Biochemist: The target is the small ribosomal subunit protein bS6 from Chloroflexota, possibly one domain of it. Its sequence is: MVSNYELIFIVHPSVSDEELAGEITKVSDLVAKLGGSTSEVTQWGRKKLAYPIKKSNEGNYVLAKIDLNPTKIGEFDSSLKMSNTVLRHLIVNPNN
The starting binder is a 63-residue minibinder: QEREKESKEAHEFAKQIYYNVKQDGKLSSSQQRQILEIIRIVFEEYPDEEFKDFLKEVEKVMQ

Predicted structure:
């Protein structure tokens, strides 16, 4: 059983635009490894941050929809927190 | 207190998303709708009267 989630994450500005596709693939591979799927990936591009995150004033915004078993969300969340390239992420359930 | 801290962080993140992206003016109409949906979801996850006012303002600006 999977639930639909919305994911937004901000990638460190030192990750090039070419490397960003690889970071997105790593995130979608992680979701797949946990038995889910990723869709509707949107790259919003580099944005100046309203406040600094991990000493960065800029970030590269990515949005995605994911389907994932709710019992796996904590594991996914923890994996994103351990990433050195993801400055911040937010996972929300639109049916909440 | 952890729940309150999460709520504050989520609200600030949603505001950061909105103001940074609105300021740039580079987003397509479909991307603007995605931002609005994210802000709505943050409100549903962490309801707050001040954030409700923010959401109403975003809805007025984005369609």
């Amino acid at each position: 059983m999977v639930s639909n989630y919305e994911l937004i994450f901000i990638v460190h500005p030192s990750v090039s635009d070419e490397e960003l596709a690889g970071e997105i693939t790593k995130v979608s591979d992680l979701v797949a490894k946990l038995g889910g799927s990723t869709s509707e990936v949107t790259q919003w591009g580099r944005k100046k941050l309203a406040y600094p995150i991990k000493k960065s004033n800029e970030g590269n915004y990515v949005l995605a929809k994911i389907d994932l078993n709710p019992t796996k969300i904590g594991e996914f969340d923890s994996s994103l927190k351990m990433s050195n390239t993801v400055l911040r992420h937010l996972i929300v359930n639109p049916n909440n | 207190q952890e729940r309150e801290k999460e709520s504050k962080e989520a609200h600030e993140f949603a505001k950061q998303i909105y103001y940074n992206v609105k300021q740039d003016g580079k987003l397509s109409s479909s991307q603007q709708r995605q931002i609005l949906e994210i802000i709505r979801i943050v409100f549903e996850e962490y309801p707050d009267e001040e954030f409700k006012d923010f959401l109403k303002e975003v809805e007025k600006v984005m369609q």
How does it sit on the target?

Structural biologist: It has no pose worth trusting, so its contacts can't be described yet. The binder has three helices, numbered 1 to 3 along the chain. Everything here is computed, not measured: the structures are models, and each verdict on binding comes from how a structure prediction model scored the interface.

Biochemist: Take E44R, on helix 2. What does reversing that charge do?

Structural biologist: The candidate ranks better than the start, so R44 is carried forward. R44 only grazes P94 and N96, in a target loop. With no reliable earlier pose to compare, those light contacts don't explain the gain.

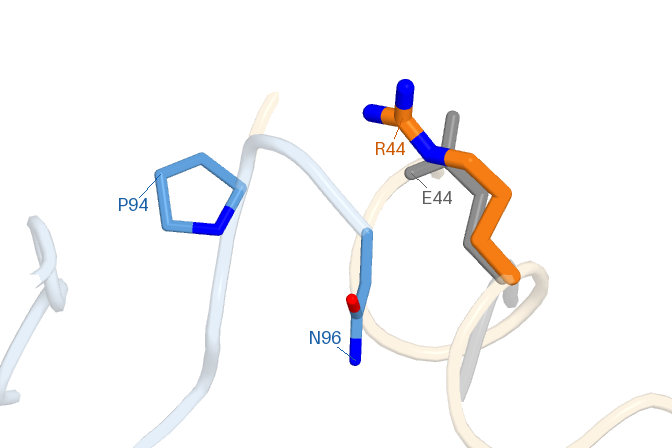
Close-up of E44R near target residues P94 and N96, with the old side chain in gray, the new one in orange and the target in blue. In every panel, a dashed line is a polar contact in that particular model; the description keeps to bonds found in a majority of the models.

Biochemist: Now Q16F/E37I/I38V, one swap on helix 1 and two on helix 2. What are those residues doing beforehand?

Structural biologist: This candidate ranks worse, and the working design stands. Beforehand, Q16 lies against the target's Y51 and its side chain hydrogen-bonds to that residue's backbone. E37 sits near the target's E6, a like charge, and I38 rests on the target's I8. Afterward the model settles on no reliable pose. Phenylalanine can't replace glutamine's side-chain hydrogen bond, which may contribute, but the three swaps can't be separated.

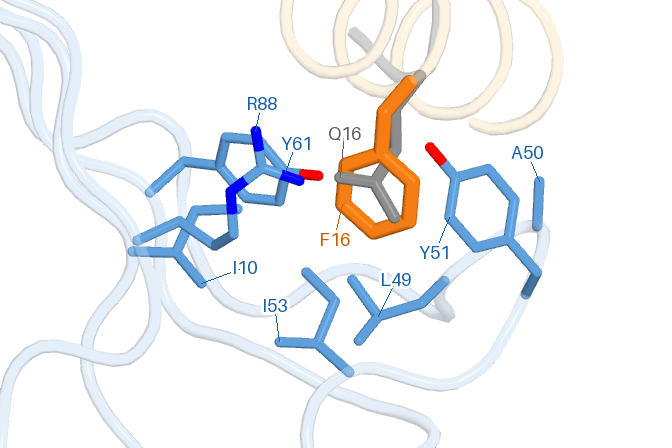
Close-up of Q16F, with target residues including Y51, I53 and R88 drawn.

Biochemist: And K60R, on helix 3?

Structural biologist: It ranks about the same, so K60 stays. Neither side chain keeps a steady contact with the target. The swap also preserves the positive charge, so a flat result is unsurprising.

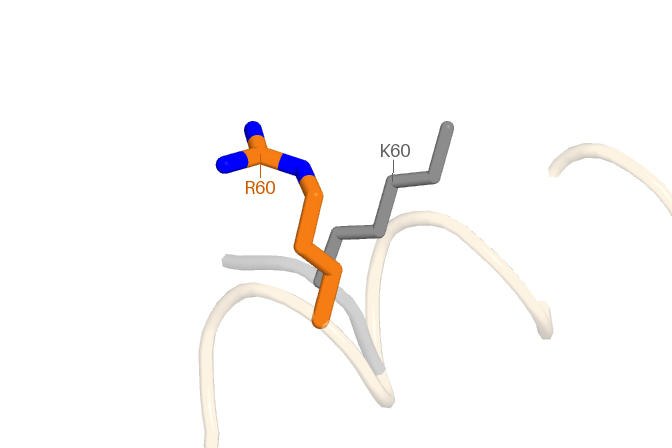
Close-up of K60R, where no target residue is close enough to be drawn.

Biochemist: Q16Y puts a different aromatic ring at position 16, this time alone. How does it fare?

Structural biologist: No real change in rank; Q16 remains. Y16 still hydrogen-bonds to the backbone of the target's Y51, and it spreads over L49, A50, Y51 and I53. Elsewhere, the binder's E12 gains a hydrogen bond to Y51 and I17 reaches Y61, while F13 loses I8. Tyrosine offers both a ring and a polar group, which probably lets it stand in for glutamine, though the added contact earns no predicted benefit.

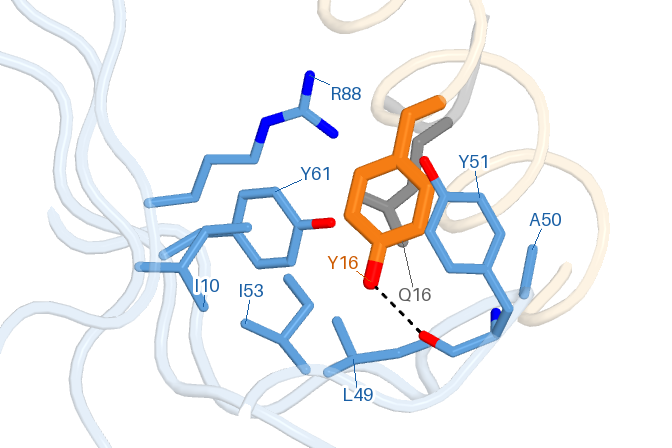
Close-up of Q16Y, with target residues including L49, A50, Y51 and I53 drawn.

Biochemist: What about A10V, a slightly larger nonpolar side chain on helix 1?

Structural biologist: The calculation sees little difference, and A10 is kept. Alanine makes only slight contact with the target's L90, whereas V10 sits firmly against it. F13 loses its contact with I8 in the same model, which may offset the gain.

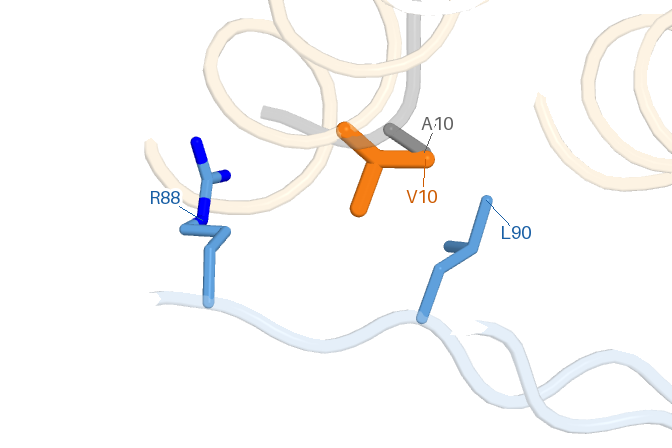
Close-up of A10V, with target residues R88 and L90 drawn.

Biochemist: Q23L also trades toward a greasy side chain, near the far end of helix 1.

Structural biologist: That one comes out level, so Q23 stays. Q23 has a slight contact with the target's K48, and L23 leans on A50 instead. One modest contact replaces another, which fits the flat result.

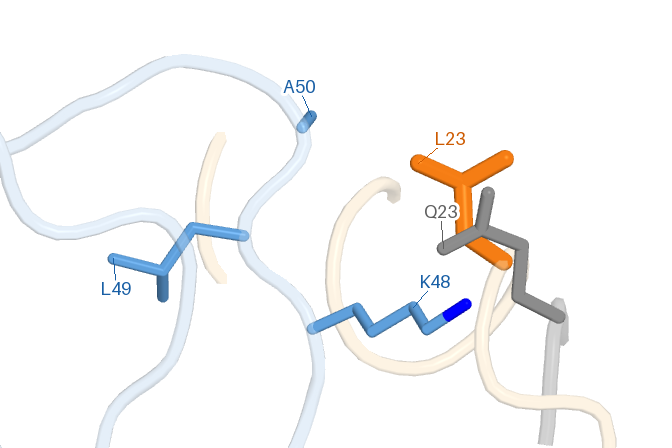
Close-up of Q23L, with target residues K48, L49 and A50 drawn.

Biochemist: F13 has come up twice. What does F13H do?

Structural biologist: The candidate ranks far worse, and F13 is retained. F13 covers the target's I8, I10, R88, H89 and L90, a largely nonpolar patch. With H13, the model no longer gives a dependable pose. Histidine is smaller and more polar, so it likely fills this patch poorly.

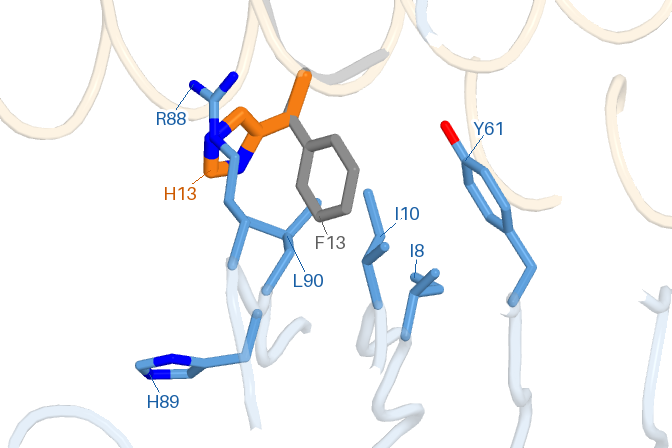
Close-up of F13H laid onto the earlier design's pose, with target residues including I8, I10, H89 and L90 drawn.

Biochemist: N20D, also on helix 1, changes charge but hardly changes size. What follows?

Structural biologist: It is strongly favored by the calculation, ranking far better, and D20 joins the working design. N20 already rests on the target's L49 and hydrogen-bonds to Y61 and to the backbone of A50. D20 keeps all of that and also packs against Y61. Around it, Q16 gains a hydrogen bond to R88, I17 meets Y61 and V21 meets K47; E9's backbone hydrogen bond to R88 and F13's contact with I8 disappear. The negative charge may suit a site with lysines K47 and K48 nearby, though D20 itself forms no modelled salt bridge.

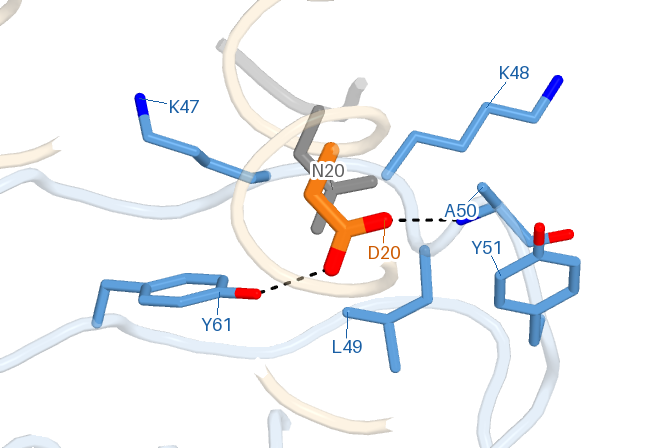
Close-up of N20D, with target residues including K47, L49, A50 and Y61 drawn.

Biochemist: If the charge suits that site, consider D20E: same charge, one carbon longer.

Structural biologist: It ranks far worse, so D20 stays. E20 keeps the hydrogen bonds to Y61 and the A50 backbone, but trades its packing on Y61 for packing on A50. Q16 loses the Y51 backbone bond and its contact with I53, and Q23 loses a hydrogen bond to the K48 backbone. I38 does gain W44. Charge alone is evidently not enough; the extra length probably disturbs the neighboring contacts.

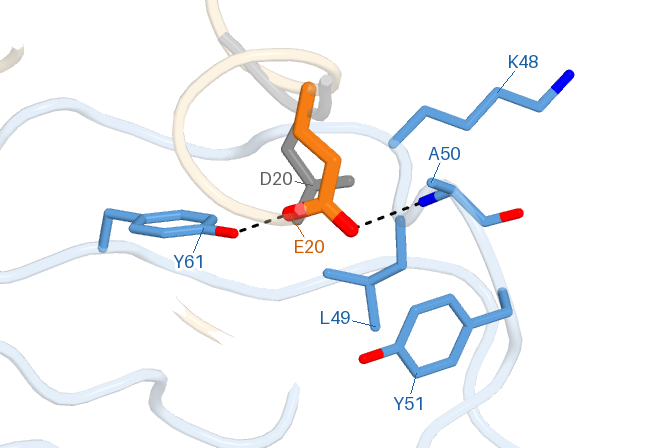
Close-up of D20E, with target residues including L49, A50, Y51 and Y61 drawn.

Biochemist: E37R reverses a charge on helix 2, by itself. Does the target's E6 respond?

Structural biologist: It does, but the rank stays about the same and E37 is kept. E37 has no steady contact in the current model, while R37 forms a salt bridge with E6. Opposite charges explain the new contact, yet it brings no predicted improvement.

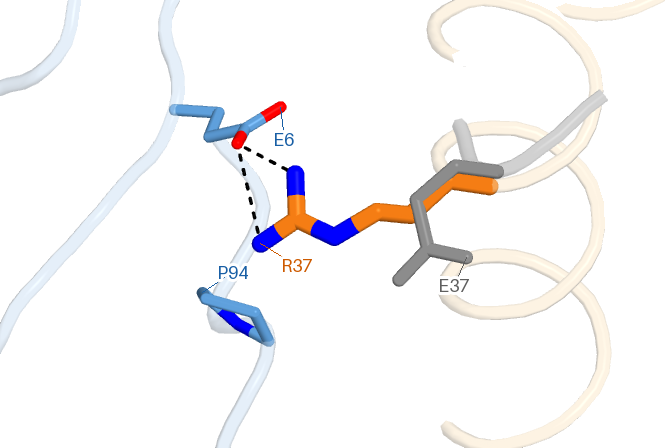
Close-up of E37R, with target residues E6 and P94 drawn.

Biochemist: Then D24E, lengthening an acid on helix 1.

Structural biologist: Here the longer acid is tolerated: the rank barely moves, and D24 remains. Both versions form a salt bridge with the target's K47, and E24 also packs along it. Keeping the charge pairing likely accounts for the similar result.

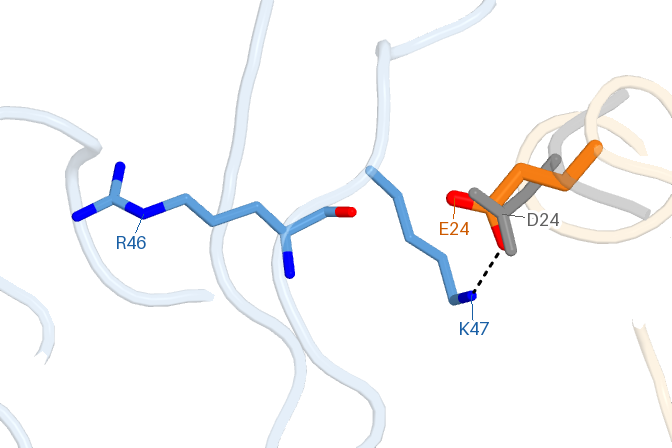
Close-up of D24E, with target residues R46 and K47 drawn.

Biochemist: F13I/Q23H/I35L changes two helix 1 residues and one on helix 2. What happens?

Structural biologist: Together they are disfavored by the calculation, and none is adopted. I13 still covers R88, H89 and L90 but loses I10, perhaps because isoleucine is smaller than phenylalanine. H23 gives up the hydrogen bond to the K48 backbone and packs on K48 and A50. L35 stays against W44, as I35 did. Q16 also loses its Y51 backbone bond, despite new contacts from E9 to K81, Q16 to R88 and I17 to L90. The blame can't be assigned to one swap.

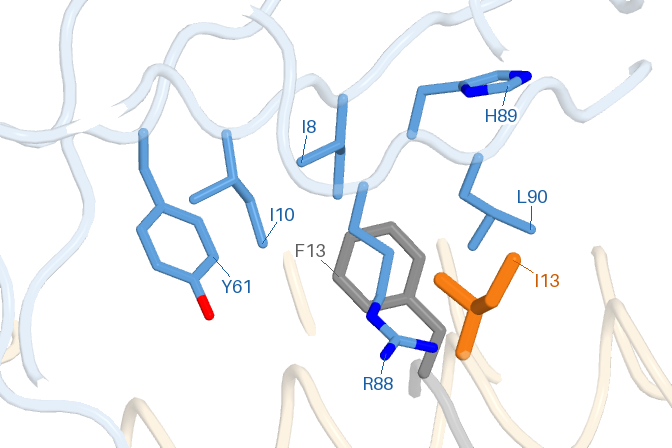
Close-up of F13I, with target residues including I10, R88, H89 and L90 drawn.

Biochemist: D24W/Q34N/R44E includes a return to glutamate at 44. Where does it land?

Structural biologist: Far down: it ranks far worse, and the working design is unchanged. W24 swaps the K47 salt bridge for packing on W44, K47 and Y61 plus a hydrogen bond to the K48 backbone. N34, shorter than glutamine, only skims W44 and L63. R44 had been hydrogen-bonding to the backbone of P94 and N96; E44 leaves just faint contact there. V21 also lets go of W44 and K47. Lost charge pairing and polar contacts may both matter, but the trio can't be untangled.

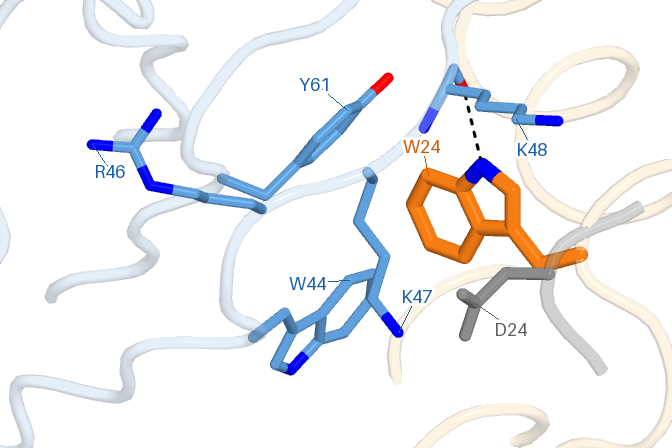
Close-up of D24W, with target residues including W44, K47, K48 and Y61 drawn.

Biochemist: Q16E/D20T/I41V touches two helix 1 positions already discussed, plus I41 on helix 2.

Structural biologist: This combination also ranks far worse, and is dropped. E16 keeps Y51 packing and gains a hydrogen bond to Y61, but loses those to R88 and the Y51 backbone, along with I53. T20 keeps the A50 backbone bond and adds K47 packing, yet loses its hydrogen bond to Y61. V41 still rests on V92 and P94, as I41 did. The lost polar contacts at 16 and 20 are plausible contributors, not proven ones.

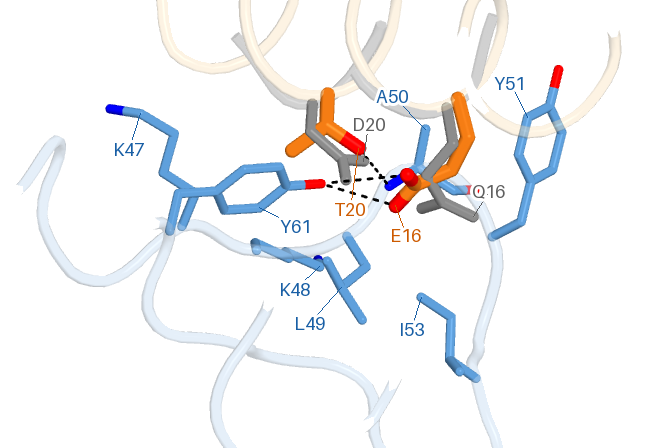
Close-up of Q16E and D20T, with target residues including K47, A50, Y51 and Y61 drawn.

Biochemist: Q1S/K8R/E50A is scattered: the N-terminal loop, helix 1 and helix 3. Does any of it reach the target?

Structural biologist: None does, before or after, yet the candidate ranks better and all three swaps are carried forward. The contacts offer no explanation, and nothing shows which swap matters.

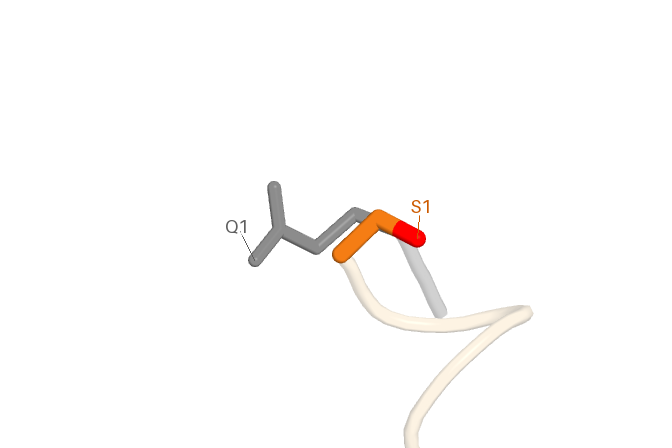
Close-up of Q1S, where no target residue is close enough to be drawn.

Biochemist: E12A removes a charged side chain from helix 1. What did E12 contribute?

Structural biologist: A salt bridge with the target's R88, but losing it leaves the rank about the same, so E12 stays. A12 has only a trace of contact with R88. That salt bridge seems to add little to the predicted binding.

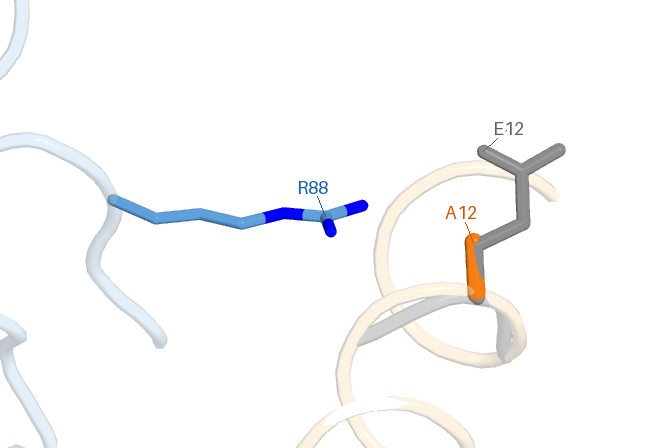
Close-up of E12A, with target residue R88 drawn.

Biochemist: So which design stands as the overall best?

Structural biologist: The one carrying E44R, N20D, Q1S, K8R and E50A. It ranks far better than the start, and its predicted interface is confident. Its sequence is: SEREKESREAHEFAKQIYYDVKQDGKLSSSQQRQILEIIRIVFREYPDEAFKDFLKEVEKVMQ

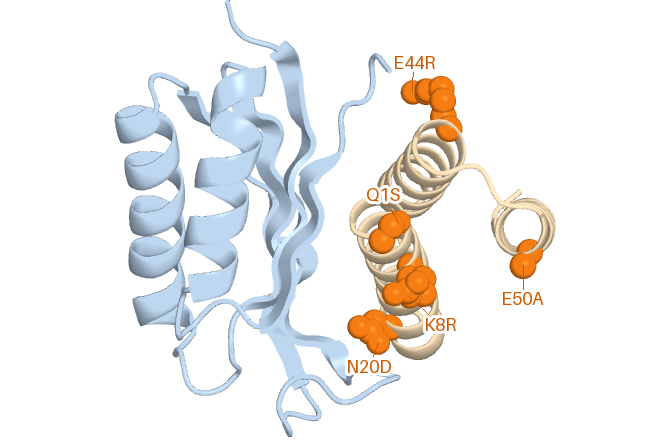
The whole final complex, with the target in pale blue, the binder in pale orange and the side chains that differ from the start shown as orange spheres.

Biochemist: What does this target want from a binder?

Structural biologist: The predictions favor helix 1 as the main contact surface, with helix 2 supporting it. Position 13 calls for a large aromatic, phenylalanine, over I10, R88, H89 and L90; histidine is the clear one to avoid. Position 20 wants a short acid: asparagine ranks lower, and glutamate far lower. Position 16 suits a side chain that can bond to the Y51 backbone, either glutamine or tyrosine; phenylalanine and glutamate appear only in losing combinations.

At 24, either acid can pair with K47. On helix 2, Q31, Q34 and I35 cover W44, I38 meets I8, and I41 rests on V92 and P94. Arginine is preferred to glutamate at 44, where it can reach the backbone of the P94–N96 loop. Extra contacts at 10, 23 or 37 bring no predicted gain, so adding contact isn't a goal in itself. And swaps away from the interface can still shift the ranking, for reasons the contacts don't reveal.